The binder covered a mixed surface on a bacterial ankyrin repeat domain-containing protein: helices bearing both greasy and charged side chains, a tryptophan on a strand, and loops rich in proline and phenylalanine. Every structure and outcome here came from a computational model, and none has been tested experimentally.

Target sequence: MNRTLVEDFVIYAHSDLDMTKKLLEREPMLINAMMDWGGGDWETALGGASHMGRKDIVGFLLEKGARIDIFCATMMGQLEAVRSFLTLQPKLIDSRGPHGFNLHFHAQLAGNEADRMVEYLQSIKRIELRPNPFAKPPSS

The starting design, a two-helix minibinder of 66 residues: MERDEFGFTPEELEELRRGREEAKRRVIDEFARALSAYLQEGRDISAEQLEELVEDYRSFVRRFGR

A model of the two together, with the target as the first chain:
């Protein structure tokens, strides 16, 4: 796999659905390719779209066969999926996604489900929340 | 017209590279705008939380641009 092409795909998946589609159409093998940013920071296209809160890009990637992980399930507000992941692998509560963003960080992106998701994760491991500037303010 | 192993011409590869630089800038700009809005909401954040936000911004800049 061309490393430059993987880097392009992962970067585009953060913010540009049209280019994500274009690249994947030309090279389907990119769907689960992982970019090494250095220092142990590994990121797939799905991972980038997830921590940016881009549910439209996440949805497209999942439809095309991206392998869902607990971080994506968390930001999508899929509480039962997250519960199943943590039942199977309890240590995931301590896991760090791309760039060190943890589950509580991703939970803040879950829209209408964000409060429920954060509350659930806090019930398992209570931490001081890392601020997520991409999280929208709660509805007033 | 010369194509690489994935069927891209040199012109297409340059277009992708140029678009990547623009996409990087958009990600950085989105973070900067989100951070500015977050701070202007009058939130009561600790010095540690502010340092985390700044470090996240620096990490994005280091990874995606300048």
């Amino acid at each position: 796999m061309n490393r430059t092409l993987v880097e392009d795909f992962v970067i585009y998946a953060h913010s540009d659905l049209d280019m994500t589609k274009k690249l994947l159409e030309r090279e389907p093998m990119l769907i689960n390719a992982m970019m090494d940013w250095g220092g142990g920071d590994w990121e797939t296209a799905l991972g980038g779209a997830s921590h940016m809160g881009r549910k439209d890009i996440v949805g497209f990637l999942l439809e095309k066969g991206a392998r869902i992980d607990i971080f994506c399930a968390t930001m999508m507000g899929q509480l039962e999926a997250v519960r199943s992941f943590l039942t199977l692998q309890p240590k995931l509560i301590d896991s760090r996604g791309p760039h060190g963003f943890n589950l509580h960080f991703h939970a803040q992106l879950a829209g209408n489900e964000a409060d429920r998701m954060v509350e659930y994760l806090q019930s398992i491991k209570r931490i001081e929340l890392r601020p997520n500037p991409f999280a929208k303010p709660p509805s007033s | 017209m010369e194509r690489d192993e994935f069927g891209f011409t040199p012109e297409e590869l340059e277009e992708l590279r140029r678009g990547r630089e623009e996409a990087k800038r958009r990600v950085i700009d989105e973070f900067a705008r989100a951070l500015s809005a977050y701070l202007q909401e009058g939130r009561d954040i600790s010095a540690e939380q502010l340092e985390e936000l700044v470090e996240d911004y620096r990490s994005f800049v280091r990874r995606f641009g300048r």

Each trial made replacements in the best design so far, called the incumbent, and was judged against it. Only improvements were carried forward.

## Trial 1: Positions 8, 12 and 16

Changing phenylalanine 8 to leucine, glutamate 12 to asparagine and leucine 16 to tyrosine brought a loss in predicted binding. The original residues had gathered around the target's Leu5, Leu23 and Arg26, with binder Glu12 forming a salt bridge to that arginine. The variant could not be placed reliably, so lost charge pairing and crowding were only possible explanations.

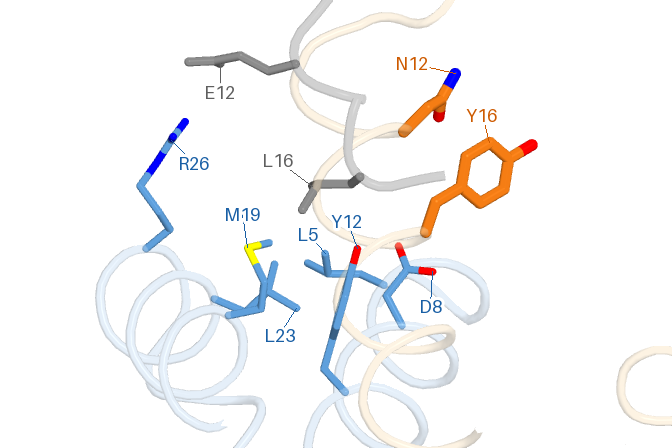
Leucine 16 to tyrosine and glutamate 12 to asparagine, overlaid on the earlier pose, with old side chains gray, new ones orange and target residues, including Leu23 and Arg26, blue. Here and below, any dashes link polar atoms that lie close in one sampled model; the description keeps to bonds found in a majority of the models.

## Trial 2: Position 8

In the model, phenylalanine 8 to isoleucine appeared to leave binding unaffected. The branched side chain reached the target's Leu5 and Arg26 as the ring had, suggesting that this loop position did not need an aromatic.

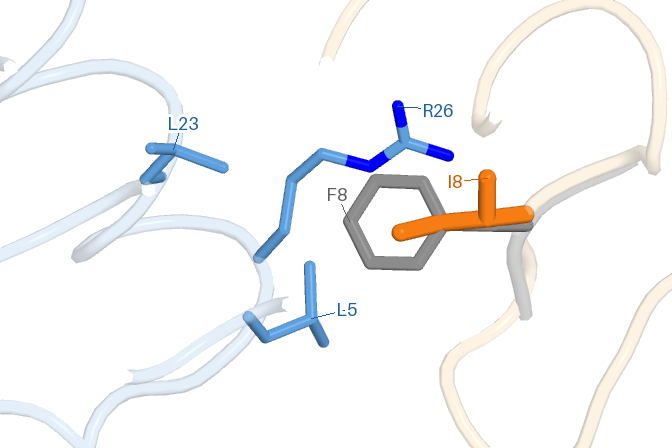
Phenylalanine 8 to isoleucine beside target Leu5, Leu23 and Arg26.

## Trial 3: Position 35

Leucine 35 to phenylalanine gave about the same predicted affinity. Both side chains only grazed the target's Pro133 from the first helix, so the added bulk found little to hold.

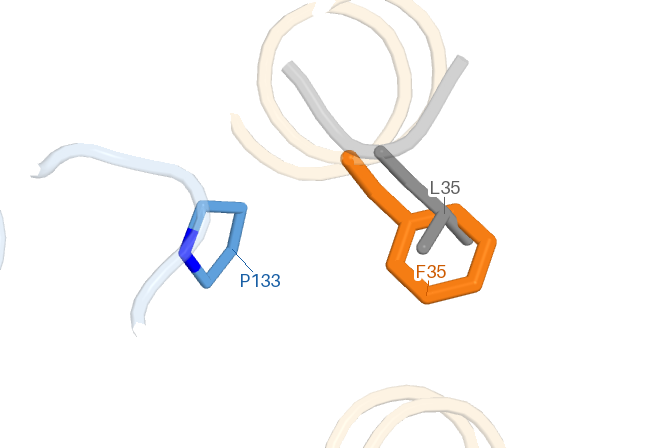
Leucine 35 to phenylalanine near target Pro133.

## Trial 4: Position 41

With glutamate 41 changed to aspartate, computed affinity held steady. Shortening this loop residue loosened its contact with the target's Pro137, which apparently mattered little.

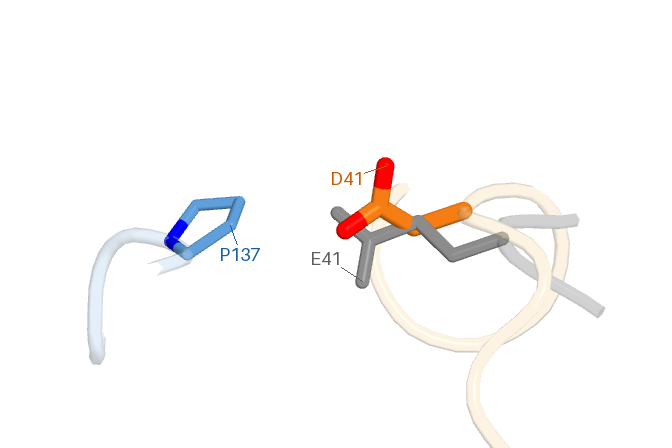
Glutamate 41 to aspartate near target Pro137.

## Trial 5: Position 8

Phenylalanine 8 to leucine made the modelled binder no more or less sticky. Leucine kept contact with the target's Arg26 but let go of Leu5. Its tolerance here suggested that the first trial's loss involved the other replacements.

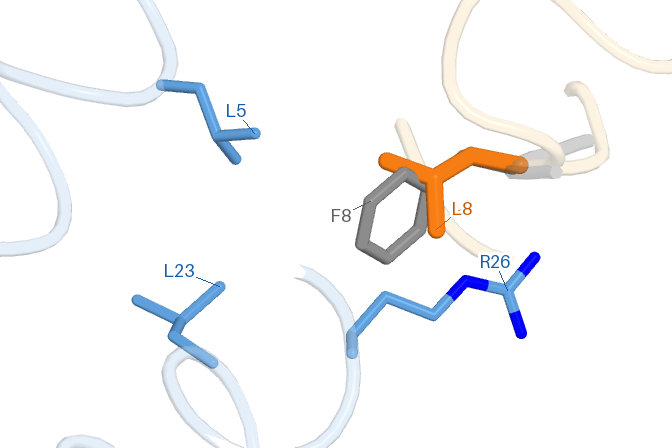
Phenylalanine 8 to leucine with target Leu5, Leu23 and Arg26.

## Trial 6: Positions 20, 23 and 63

With arginine 20 to leucine, alanine 23 to isoleucine and arginine 63 to tryptophan, predicted binding deteriorated sharply. Binder Arg20 had formed salt bridges with the target's Glu7 and Asp8, while the other two residues touched target Tyr12 and His99. Leucine cannot pair with acids, a plausible cause, but no dependable structure emerged and the replacements were not tested separately.

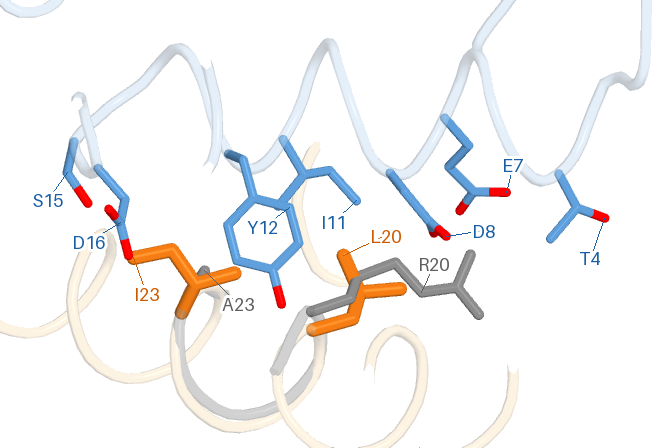
Arginine 20 to leucine and alanine 23 to isoleucine near target Glu7, Asp8, Ile11 and Tyr12.

## Trial 7: Position 16

Leucine 16 to valine made no real difference to predicted binding. The smaller residue still met the target's Leu23, and added contact with its Asp8 and a backbone hydrogen bond to its Tyr12. Further along the first helix, binder Lys24 lost its salt bridge to target Glu7, perhaps offsetting those gains.

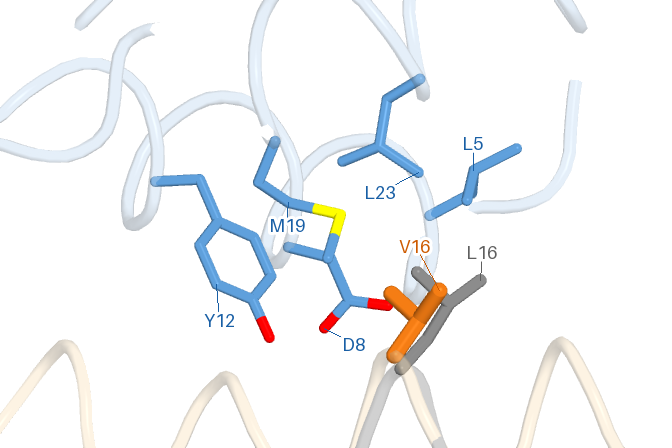
Leucine 16 to valine among target Asp8, Tyr12 and Leu23.

## Trial 8: Position 6

Phenylalanine 6 to tyrosine seemed to leave modelled binding as it was. The loop's ring stayed against the target's Asn2 and Glu27, reached its Leu5 and gained a hydrogen bond to the Asn2 backbone. Such bonds often earn little because they replace bonds to water.

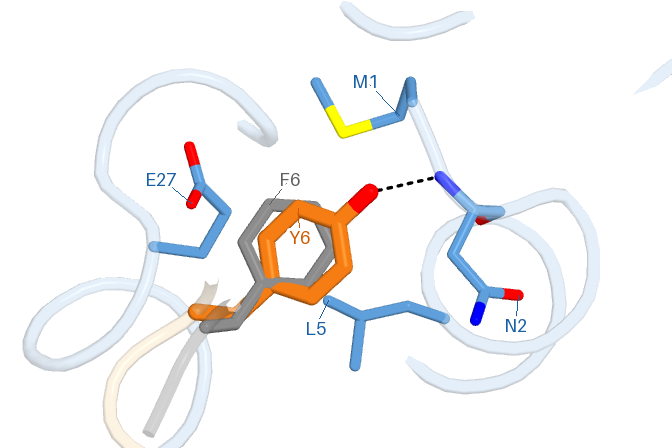
Phenylalanine 6 to tyrosine beside target Asn2, Leu5 and Glu27.

## Trial 9: Position 64

Phenylalanine 64 to glutamate produced a large loss of predicted affinity. From the second helix, the ring had nestled against the target's Ile11, His14 and Trp37. The variant had no trustworthy placement, probably because a charged group was a poor substitute in that largely hydrophobic patch.

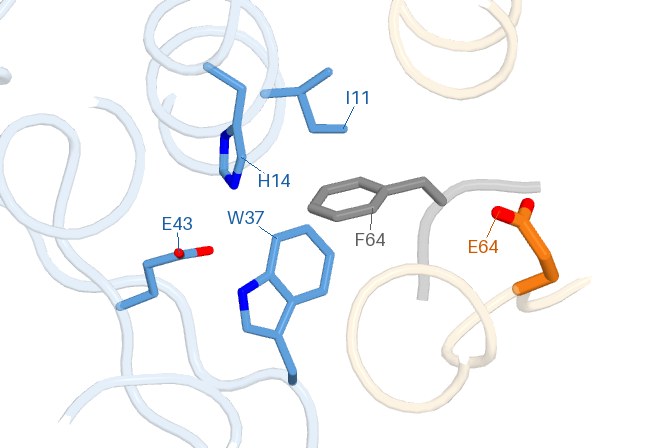
Phenylalanine 64 to glutamate, overlaid on the earlier pose, with target Ile11, His14 and Trp37.

## Trial 10: Position 23

With alanine 23 changed to valine, predicted affinity rose, and the variant became the incumbent. Alanine had touched only the target's Tyr12, whereas valine also reached Ile11, apparently filling spare hydrophobic space beside the first helix. Elsewhere, binder Arg17 gained a salt bridge to target Asp8, and binder Arg26 lost one to target Asp16.

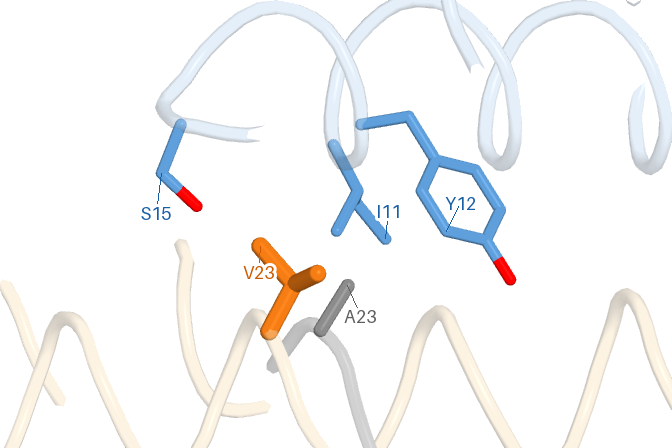
Alanine 23 to valine beside target Ile11, Tyr12 and Ser15.

## Trial 11: Position 49

Glutamine 49 to asparagine left the binder about as sticky in the model. The shorter amide on the second helix still touched the target's Glu128 but no longer hydrogen-bonded to it. Binder Ser46 took over that bond, possibly compensating.

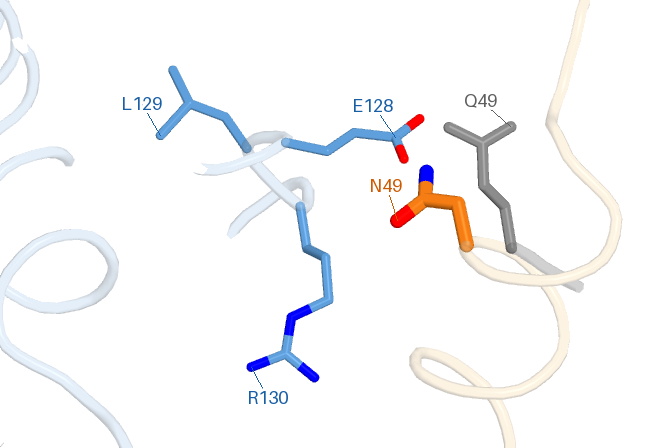
Glutamine 49 to asparagine near target Glu128 and Arg130.

## Trial 12: Positions 27, 49 and 66

After valine 27 to aspartate, glutamine 49 to histidine and arginine 66 to leucine, expected binding deteriorated greatly. The valine had rested against the target's Met52 and Phe134, the glutamine had bonded to its Glu128, and the arginine had only brushed its Trp37. Burying an acid at position 27 was the likeliest problem, though the combined changes and an uncertain structure left this unproven.

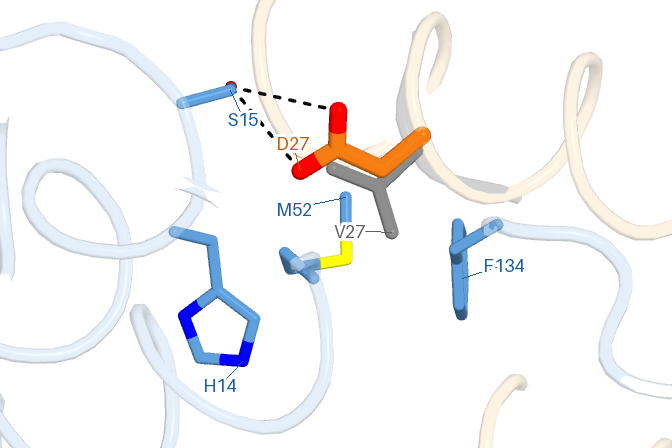
Valine 27 to aspartate with target His14, Met52 and Phe134.

## Trial 13: Position 30

Glutamate 30 to arginine brought a gain in predicted binding and was carried forward. Both residues lay against the target's Phe134, but arginine also hydrogen-bonded to its backbone. Unlike glutamate, arginine can donate to a carbonyl oxygen, which may have helped fasten this target loop to the first helix.

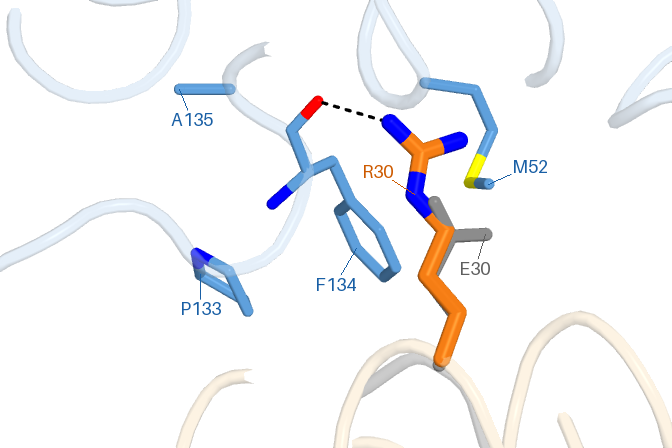
Glutamate 30 to arginine beside target Pro133, Phe134 and Ala135.

## Trial 14: Position 31

Phenylalanine 31 to tryptophan appeared not to affect computed binding. The larger ring kept the target's Pro133 and Phe134 and extended to its Phe101. The added contact did not explain the flat result.

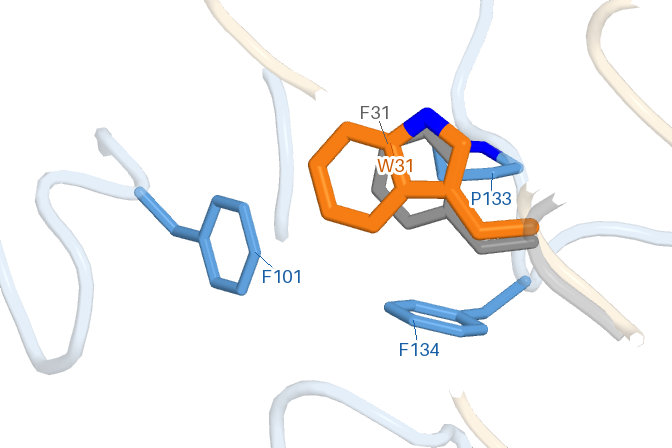
Phenylalanine 31 to tryptophan among target Phe101, Pro133 and Phe134.

## Trial 15: Positions 8, 30 and 38

Phenylalanine 8 to tryptophan, arginine 30 to glutamate and tyrosine 38 to phenylalanine roughly matched the incumbent's predicted affinity. Tryptophan added contact with the target's Leu23 and a hydrogen bond to its Glu27. Glutamate traded arginine's backbone bond for a salt bridge to target Lys136, while the ring at 38 stayed on target Pro131. Gains and losses may have cancelled.

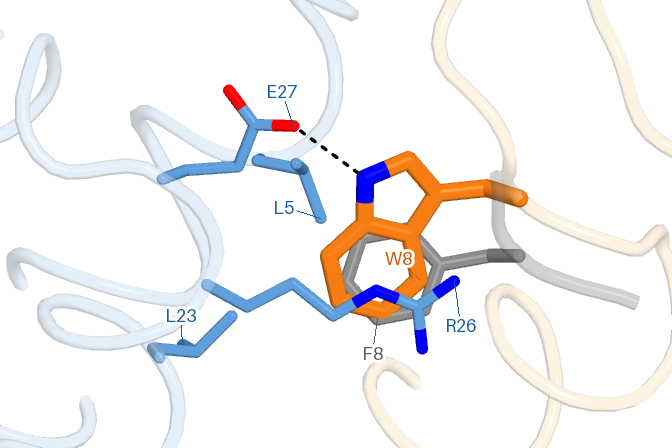
Phenylalanine 8 to tryptophan with target Leu5, Leu23, Arg26 and Glu27.

## Trial 16: Positions 17, 31 and 34

With arginine 17 to tyrosine, phenylalanine 31 to tryptophan and alanine 34 to asparagine, predicted affinity rose, and all three entered the incumbent. Position 17 made no lasting contact before or after. Tryptophan again reached the target's Phe101, and asparagine hydrogen-bonded to the backbone of its Pro133. Binder Glu52 also gained a salt bridge to target Arg130. Since tryptophan alone had been neutral, asparagine's bond was an appealing explanation, but it was not isolated.

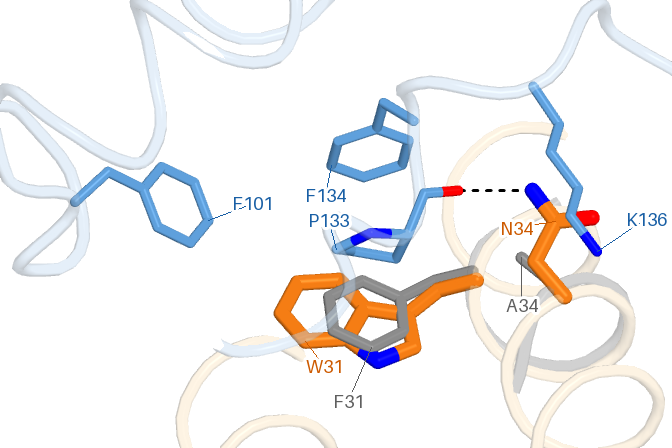
Phenylalanine 31 to tryptophan and alanine 34 to asparagine near target Phe101, Pro133 and Phe134.

## Trial 17: Positions 8, 33 and 60

Phenylalanine 8 to aspartate, arginine 33 to methionine and phenylalanine 60 to leucine made the modelled binder less sticky. Aspartate exchanged packing against the target's Leu5 and Arg26 for a salt bridge to that arginine. Leucine, on the second helix, kept target His99 but lost Phe101 and Phe134. Position 33 had no stable partner either way, so reduced packing at 8, 60 or both seemed responsible.

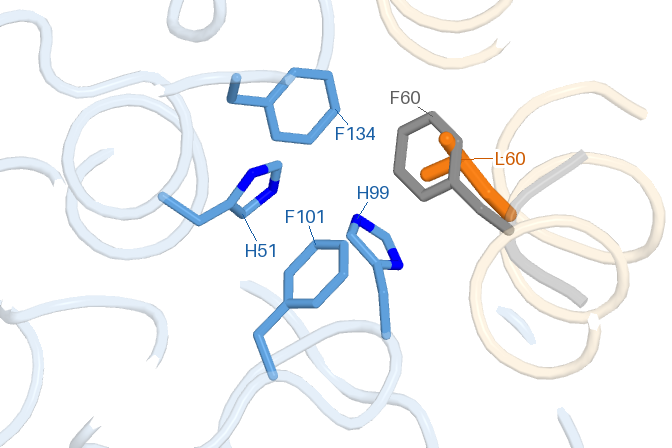
Phenylalanine 60 to leucine beside target His99, Phe101 and Phe134.

## Trial 18: Positions 23, 34 and 56

With valine 23 to alanine, asparagine 34 to alanine and aspartate 56 to glutamate, predicted binding deteriorated steeply. The alanines gave up contact with the target's Ile11 and the bond to its Pro133 backbone, while the longer acid kept the salt bridge to its Arg130. This pointed toward the alanines without clearing the glutamate.

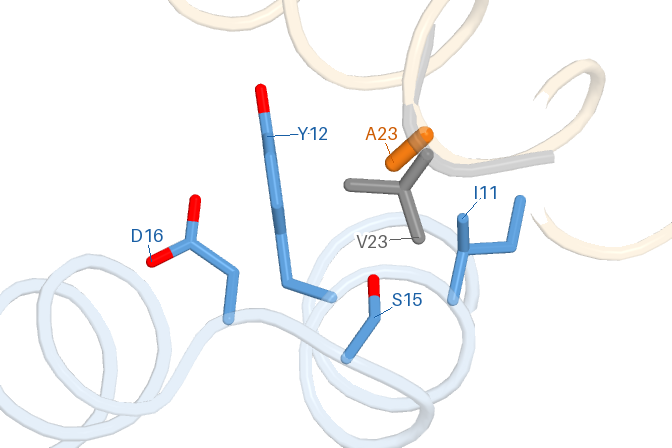
Valine 23 to alanine near target Ile11 and Tyr12.

## Trial 19: Positions 30, 31 and 34

Arginine 30 to glutamate, tryptophan 31 to phenylalanine and asparagine 34 to alanine caused a loss in predicted binding. Hydrogen bonds to the target's backbone at Pro133, Phe134 and Lys136 vanished, along with the ring's reach to target Phe101. Packing against Pro133 and Phe134 survived but apparently could not compensate.

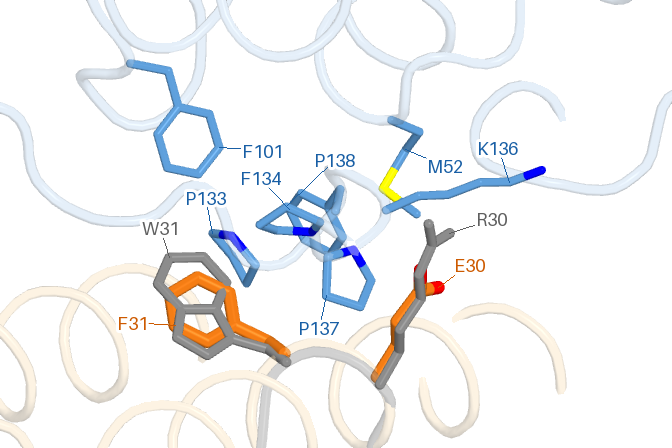
Arginine 30 to glutamate and tryptophan 31 to phenylalanine with target Phe101, Pro133, Phe134 and Lys136.

## What the predictions favor

The best design came from trial 16 and was predicted to bind far better than the start, with a confidently modelled interface. It carried Tyr17, Val23, Arg30, Trp31 and Asn34.

Final sequence: MERDEFGFTPEELEELYRGREEVKRRVIDRWARNLSAYLQEGRDISAEQLEELVEDYRSFVRRFGR

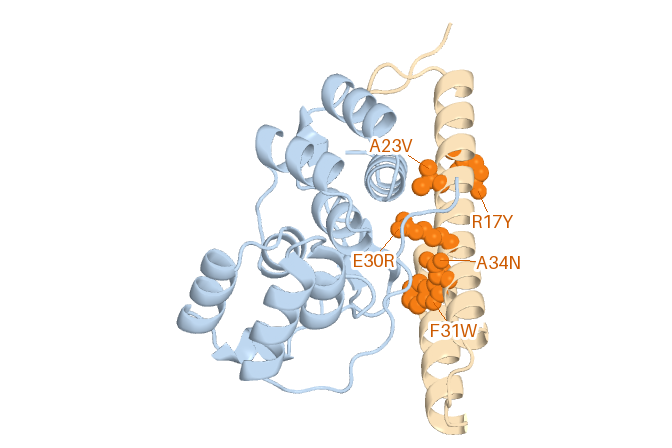
The final complex, with the target pale blue, the binder pale orange and side chains that differ from the start as orange spheres.

The predictions favor a hydrophobic center. The clearest evidence was for binder Phe64 against the target's Ile11, His14 and Trp37, and binder Val23 against its Ile11 and Tyr12. Combined replacements also suggested keeping binder Val27 and Phe60 beside target Phe134, and binder Arg20 opposite target Glu7 and Asp8.

Along the target's proline-rich loop, they favor side chains that donate hydrogen bonds to the backbone, as binder Arg30 and Asn34 did, with an aromatic at 31. Binder positions 6, 8, 16, 35, 41 and 49 tolerated similar side chains without benefit. The changes to avoid are acids in the hydrophobic center, above all at 64 and probably at 27, and trimming the side chains that reach the target's Ile11 or its loop backbone.